# Mutating a minibinder against a Pseudomonadaceae lipoprotein

The target was a lipoprotein from Pseudomonadaceae, or possibly one domain of it.

Target sequence: MRTLLALILLASLTACAGKLPEPDPRLAWIDVAPLPGDTLMANRLNGKRWDDGRFFQVMPGKNELELRYQFEIRGGGGMFGAEPTRITCHMILRYDGFEAGRRYRVEARNAANQPRAWLLDDQGQVLARHEIFPRCGPF

Starting binder sequence: QLSEEEKIIFAQKFIKYAKKPIKKYKENNDGDDEEFYDFLYKLYKEFLIKEGVNEFDVAIFMYLYYYFKNQ

In silico complex, binder last:
């Protein structure tokens, strides 16, 4: 009795994890691809909350993607300090040419304390870059 | 990329630019840290546009945030 209940509880936890929806062939699929040590999540689609941080699915045509990117910065010593600090940036990508049934990816990295993000097609070609002014803070 | 000295000069220029607006904000607001952050972020973005800067150095901004927060 008790061992069976424990097994059911464990199975319930594992059954809830990790599943992605099937790609809809009428939509464009966008993978969210964080680098090791960073966090990158889908946050908003066209200004509205998006509930799964692992991907977007979007209508063909024009869309606005907001990413939540977390990384460590260093002040470089002196006036700006040397301690690593974990920063969250909200970064916006816009692209007009999303195609149904196609697969895309978004990537982000921190280059010299300047967060960067890109939209890539399935051949690794850069289709769009983030808006110039990300909203970044300790949040 | 700016040198460390150039970053310091840029930060000092913003401090001069922002001194009066921040003083006025603090006289009129008991706002929490998030409200002050939003005010400073808006002010810093306006400064970047005015200066023709098209890059956002997060280390400079975070330094300025804590600089003004602790006054």
């Amino acid at each position: 009795m008790r061992t069976l209940l424990a097994l059911i509880l464990l199975a319930s936890l594992t059954a809830c994890a990790g599943k992605l929806p099937e790609p809809d062939p009428r939509l464009a699929w966008i993978d969210v691809a964080p680098l090791p040590g960073d966090t990158l999540m889908a946050n908003r689609l066209n200004g509205k909350r998006w509930d799964d941080g692992r991907f977007f699915q979007v209508m063909p045509g024009k869309n606005e993607l907001e990413l939540r990117y977390q990384f460590e910065i260093r002040g470089g010593g002196g006036m700006f300090g040397a301690e690593p600090t974990r920063i969250t940036c909200h970064m916006i990508l816009r692209y007009d040419g999303f195609e149904a049934g196609r697969r895309y990816r978004v990537e982000a990295r921190n280059a010299a304390n300047q967060p960067r993000a890109w939209l890539l097609d399935d051949q690794g070609q850069v289709l769009a870059r983030h808006e110039i002014f990300p909203r970044c803070g300790p949040f | 990329q700016l040198s460390e000295e150039e970053k310091i000069i840029f930060a000092q220029k913003f401090i001069k630019y922002a001194k009066k607006p921040i003083k006025k904000y603090k006289e009129n607001n008991d706002g929490d840290d998030e409200e002050f952050y939003d005010f400073l972020y808006k002010l810093y973005k306006e400064f970047l546009i005015k200066e023709g800067v098209n890059e956002f150095d997060v280390a400079i901004f975070m330094y300025l945030y804590y600089y003004f927060k602790n006054q």

All structures and outcomes described here were predicted by a model, and none was measured in an experiment.

## Trial 1: I to F at position 49, D to G at position 57

These mutations scored below the starting design. Binder I49, in helix 2, had rested against target F133, while loop residue D57 had only grazed target A112, N113 and Q114. The variant could not be placed reliably on the target, so its contacts offered no explanation.

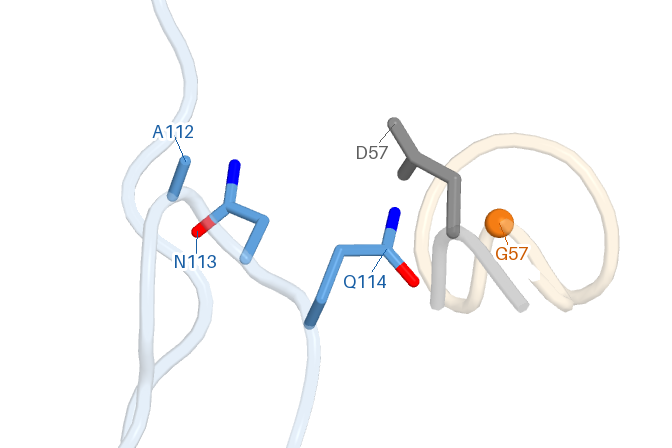
D to G at position 57 near target A112, N113 and Q114, with the old side chain gray, the new one orange and target residues blue. Only one of the repeated predictions is pictured each time, with dashes for its possible hydrogen bonds; some don't hold up in repeat predictions, and the text doesn't count them.

## Trial 2: K to A at position 45, Y to A at position 63

The two alanines were predicted to diminish binding. K45 in helix 2 had lain against target F133, and Y63 in helix 3 against target M79. Shortening both may have removed useful nonpolar surface, though the new pose was too uncertain to confirm this.

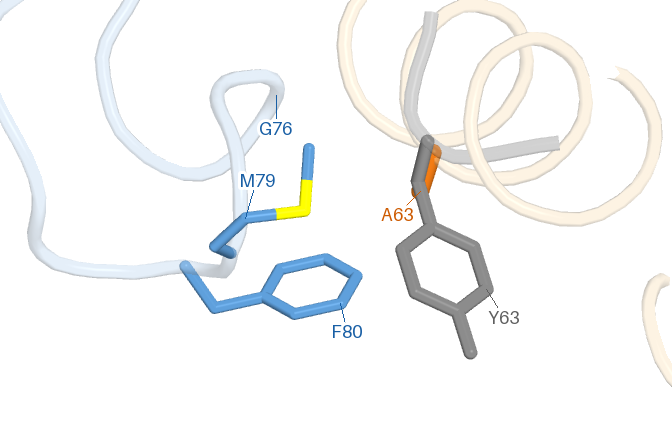
Y to A at position 63, with target G76, M79 and F80.

## Trial 3: K to I at position 7, I to W at position 49

This variant was expected to be a weaker binder. K7 in helix 1 had contacted target F80, and I49 had contacted target F133. Both replacements could in principle suit aromatic partners, but no dependable binding mode emerged.

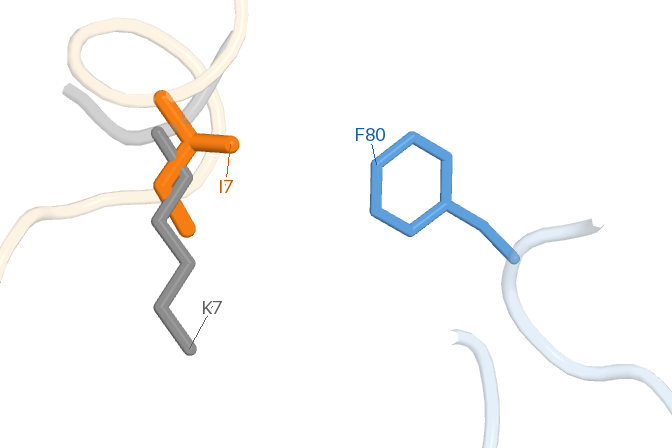
K to I at position 7, beside target F80.

## Trial 4: Q to S at position 1, N to T at position 54

Predicted binding was essentially unchanged, and the starting sequence remained the working design. Residue 1 traded a faint contact with target A112 for one with target Q114. In the loop, T54 only brushed target I132, where N54 had packed, suggesting that this contact mattered little.

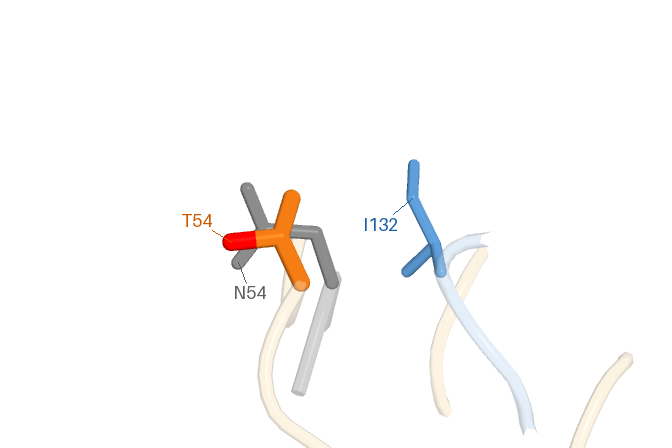
N to T at position 54, beside target I132.

## Trial 5: N to W at position 54, Y to V at position 63

The pair scored about level with the working design and was not kept. W54 reached target F133 as well as I132, and V63 retained the contact with target M79, so a smaller hydrophobic residue seemed adequate there. Elsewhere, Y37 gained target P138, while I8 lost target F80 and E55 lost its hydrogen bond to target Q114. These changes may have cancelled out.

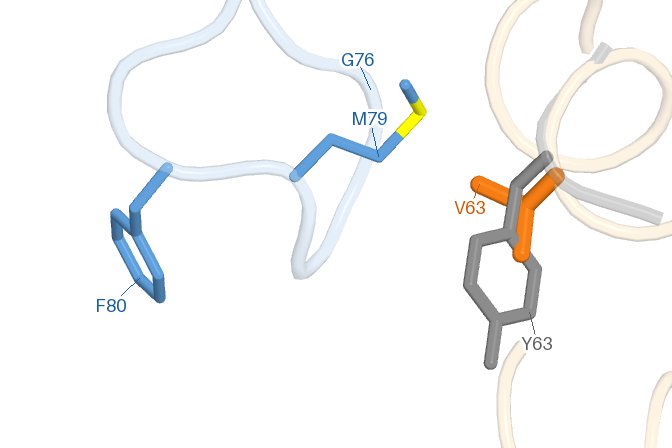
Y to V at position 63, with target G76, M79 and F80.

## Trial 6: Y to F at position 41, F to I at position 61

The modelled interface improved greatly, and this variant became the working design. In helix 2, F41 still lay against target P134 and R135 but lacked the tyrosine's hydrogen bonds to the target backbone at F133 and P134. In helix 3, F61 had skimmed target C136, whereas I61 made no lasting contact.

Binder D33, Y37 and F56 gained contacts with target F139, P138 and F133 respectively, while I8 lost target F80. The binder may have settled better along the target's C-terminal stretch, but neither mutation could be credited alone.

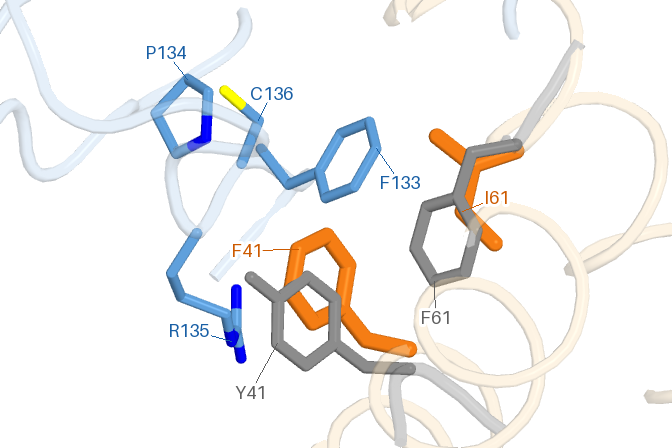
Y to F at position 41 and F to I at position 61, with target F133, P134, R135 and C136.

## Trial 7: F to N at position 56, Y to D at position 63

The variant was predicted to bind far more weakly than the new working design. Loop residue F56 had covered target F133, P134 and C136, and Y63 had met target M79. Small polar groups probably suited these nonpolar patches poorly, although the model found no reliable pose.

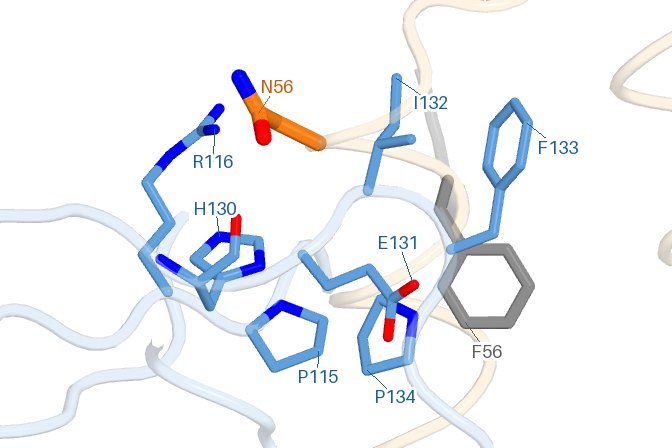
N in place of F at position 56, overlaid on the earlier design's pose near target P115, I132, F133 and P134.

## Trial 8: E to D at position 34, F to A at position 56

The modelled interface deteriorated sharply. In helix 2, the shorter D34 lost target F139, as did binder D33 and Y65. A56 gave up the ring's packing against target F133, P134 and C136 and merely grazed target N113 and Q114. A new hydrogen bond from D57 to target N113 apparently could not compensate.

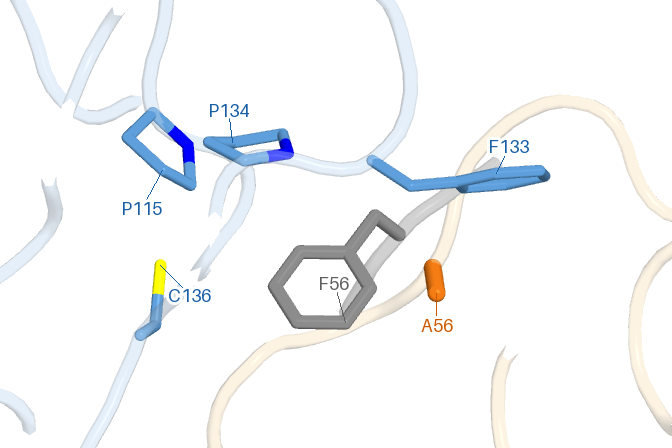
F to A at position 56, with target P115, F133, P134 and C136.

## Trial 9: I to P at position 8, D to L at position 38

This pair scored far below the working design. In helix 2, L38 touched target R135 but could not reproduce the salt bridge made by D38. P8 contacted target M79 and F80 more than isoleucine had, yet proline tends to disrupt helices. Either the lost charge or strain in helix 1 could have been responsible.

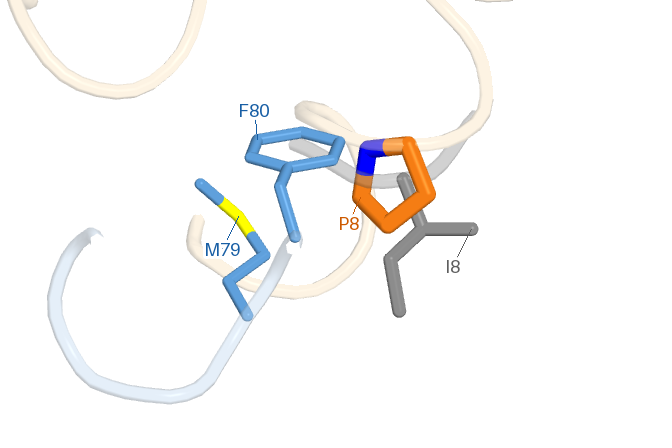
I to P at position 8, with target M79 and F80.

## Trial 10: F to S at position 56, Y to S at position 63

A much weaker binder was expected from the two serines. They replaced the rings that had met target F133, P134, C136 and M79, and the binder's placement became uncertain. As in trial 7, lost hydrophobic packing was a plausible cause.

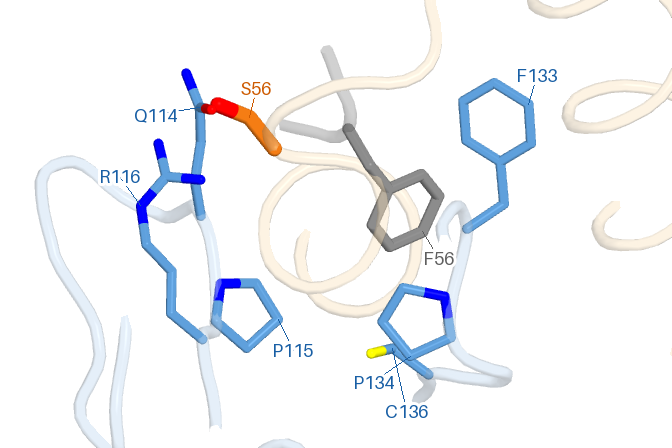
F to S at position 56, overlaid on the earlier design's pose near target P115, F133, P134 and C136.

## Trial 11: E to N at position 34, D to N at position 38

Together these were predicted to diminish binding greatly. Both asparagines formed hydrogen bonds with target R135, and N34 kept the contact with target F139, but the D38 salt bridge was gone. Neutral hydrogen bonds seemed a poor substitute for negative charge beside this arginine.

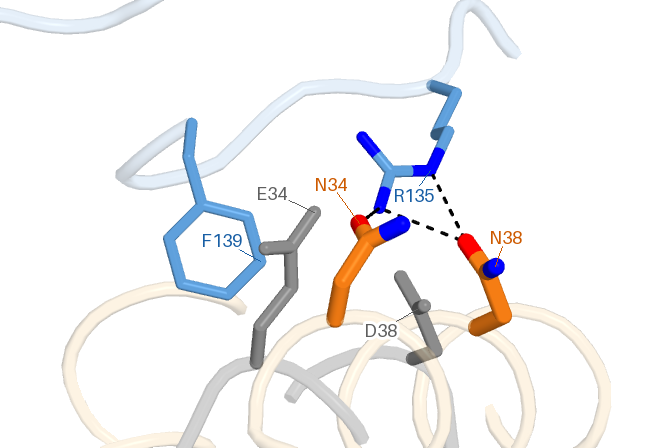
E to N at position 34 and D to N at position 38, with target R135 and F139.

## Trial 12: D to Q at position 38, V to N at position 58

The result scored far below the working design. Q38 replaced the salt bridge with hydrogen bonds to target R135 and the C136 backbone, while Y37 lost its hold on target C136. In helix 3, N58 added a hydrogen bond to the backbone of target N113 but lost valine's packing against target P115 and C136. The extra polar contacts apparently did not repay the lost charge and packing.

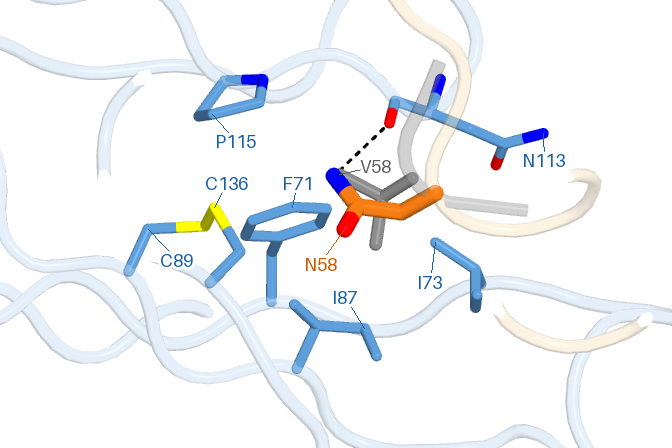
V to N at position 58, with target I73, I87, N113, P115 and C136.

## Trial 13: N to T at position 54, Y to K at position 66

This variant was predicted to bind more tightly, and both mutations were carried forward. T54 left target I132 and only brushed target F133. In helix 3, Y66 had rested on target G76 and G77, whereas K66 had no stable partner.

The gains lay in helix 1: E4 formed a hydrogen bond to the backbone of target M79, and both E4 and I8 engaged target F80. These may have outweighed the losses, which included the contact between A59 and target N113. T54 had been part of a neutral pair in trial 4, hinting at a role for K66, but the backgrounds differed.

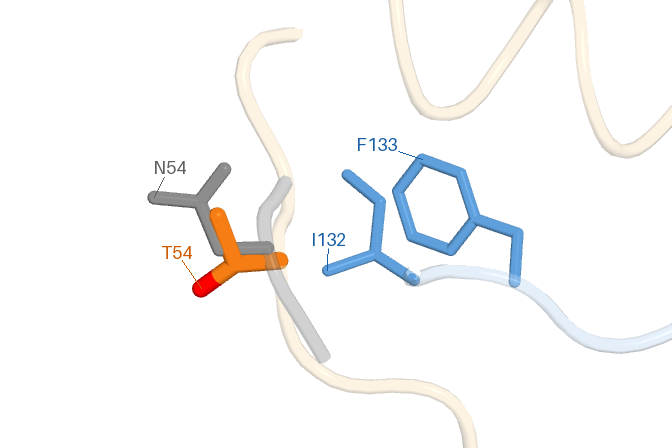
N to T at position 54, with target I132 and F133.

## Trial 14: I to R at position 60, K to T at position 66

Predicted binding fell far below that of the updated working design. I60 in helix 3 had sat against target F80, while K66 had made no persistent contact. A charge beside that ring seemed the likelier problem, but no trustworthy pose was available to check.

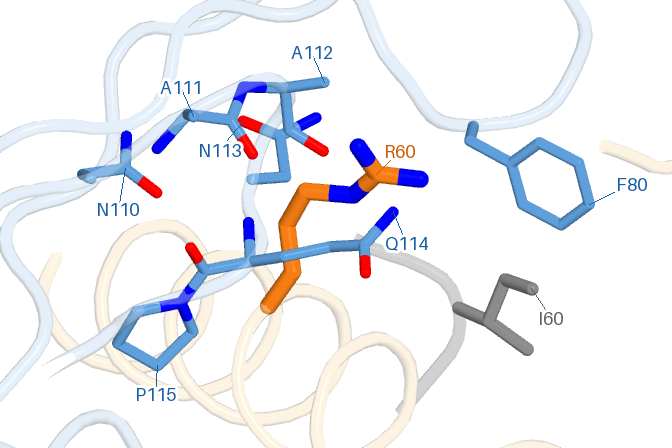
I to R at position 60, overlaid on the earlier design's pose near target F80 and N110 through P115.

## Trial 15: D to T at position 33, Y to M at position 37

The modelled interface deteriorated markedly. Y37 in helix 2 had spanned target R135 through F139 and made a hydrogen bond to the C136 backbone. M37 reached only target G137 through F139 and lost that bond, while T33 and Y65 no longer held target F139. The tyrosine's broad ring and hydroxyl probably fitted this strand better.

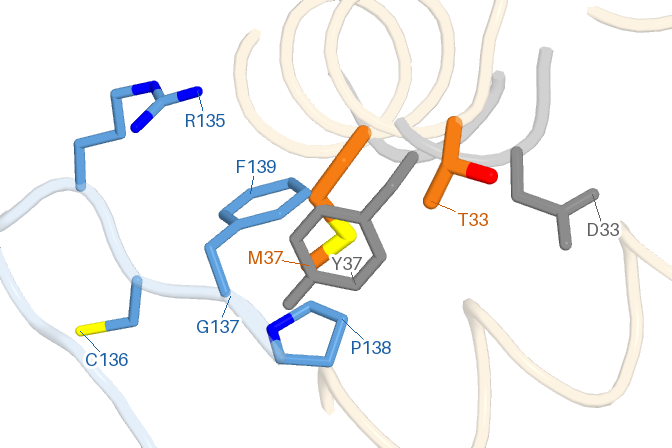
Y to M at position 37 and D to T at position 33, with target R135 through F139.

## Trial 16: E to L at position 4, E to K at position 34

Expected binding stayed about the same, and neither mutation was adopted. L4 leaned on target M79, giving up the backbone hydrogen bond and the contact with target F80. K34 still met target F139 despite bringing positive charge near target R135. Neither glutamate therefore appeared essential, though new contacts from K7 to target M79 and A59 to target N113 may have offset some losses.

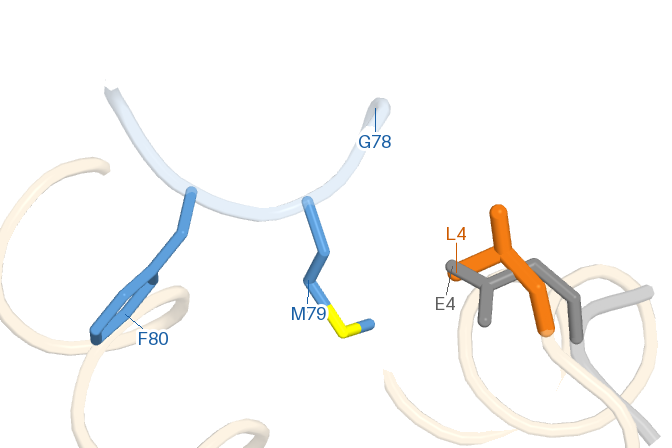
E to L at position 4, with target G78, M79 and F80.

## Trial 17: I to M at position 8, F to D at position 41

Far weaker binding was predicted for this pair. M8 kept target M79 but lost target F80. D41 scarcely reached target P134 and R135, where the ring had packed, and formed no salt bridge. K45 gained hydrogen bonds to the target backbone at F133 and P134, but the lost nonpolar contacts seemed to matter more.

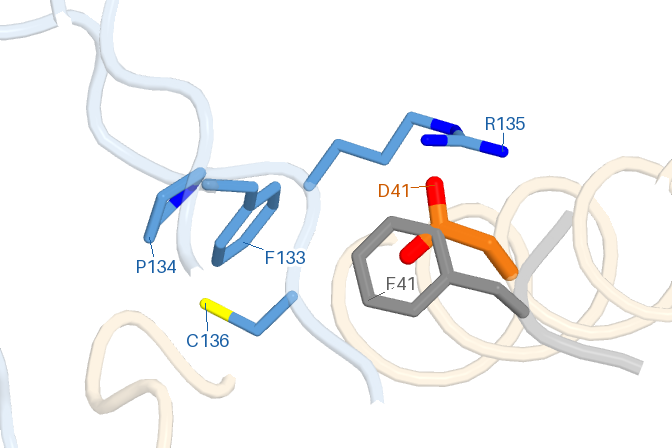
F to D at position 41, with target F133, P134, R135 and C136.

## Trial 18: F to Y at position 41, F to Y at position 56

The two tyrosines scored below the working design. Both rings kept their partners, and Y41 and Y56 added hydrogen bonds to the target backbone at F133 and P134 respectively. However, Y37 lost target R135, Y65 lost target F139, and V58 shifted from target I87 to F71 and I73. Accommodating the hydroxyls may have disturbed the surrounding fit.

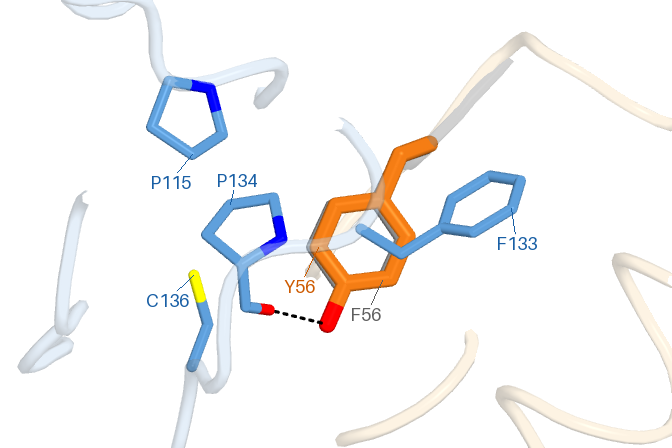
F to Y at position 56, with target P115, F133, P134 and C136.

## Trial 19: E to D at position 34, D to Q at position 57

This variant was expected to be a much weaker binder. E34 had lain against target F139, and D57 had lightly touched target A112, N113 and Q114. D34 may have been too short, as trial 8 suggested, but with the pose unresolved the size of the drop went unexplained.

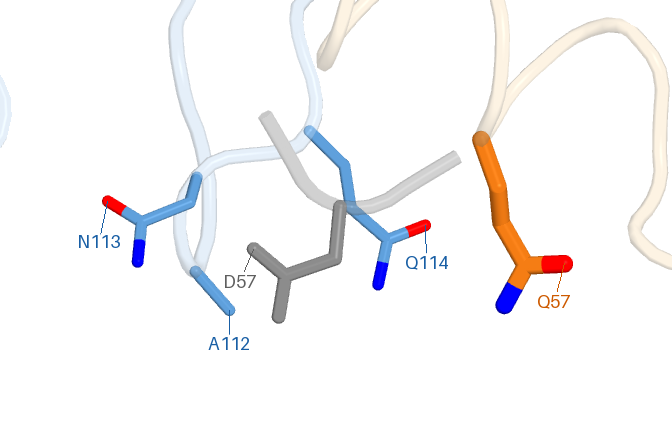
D to Q at position 57, overlaid on the earlier design's pose near target A112, N113 and Q114.

## The final design and what the target wanted

The best design came from trial 13 and scored far above the start, with a confidently predicted interface. It carried Y to F at position 41, N to T at position 54, F to I at position 61 and Y to K at position 66.

Final binder sequence: QLSEEEKIIFAQKFIKYAKKPIKKYKENNDGDDEEFYDFLFKLYKEFLIKEGVTEFDVAIIMYLYKYFKNQ

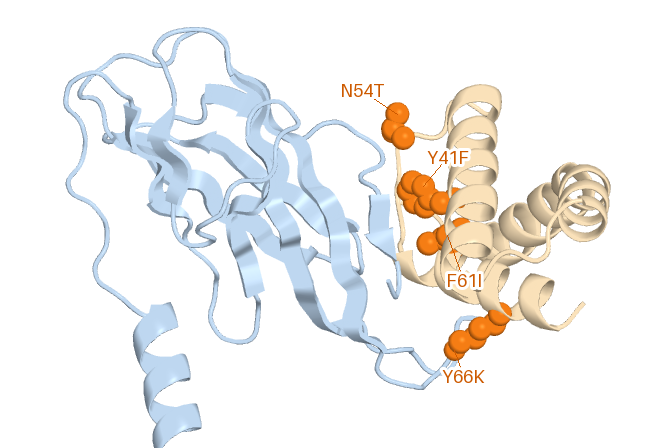
The final complex, with the target pale blue, the binder pale orange and side chains that differ from the start as orange spheres.

Because mutations came in pairs, preferences at single positions remained inferences. Along target F133 through F139, the predictions favored tyrosine at binder position 37, aspartate at 38 to pair with target R135, and phenylalanine at 41 and 56. Position 34 tolerated a long side chain of either charge against target F139.

Elsewhere, the predictions favored nonpolar packing: V58 against target I87, P115 and C136, and I8, I60 and tyrosine or valine at 63 around target M79 and F80. They disfavored small or polar replacements at these hydrophobic sites, a neutral residue at 38, aromatics at 49 and proline in helix 1. Extra hydrogen bonds did not rescue variants that gave up central packing or the salt bridge.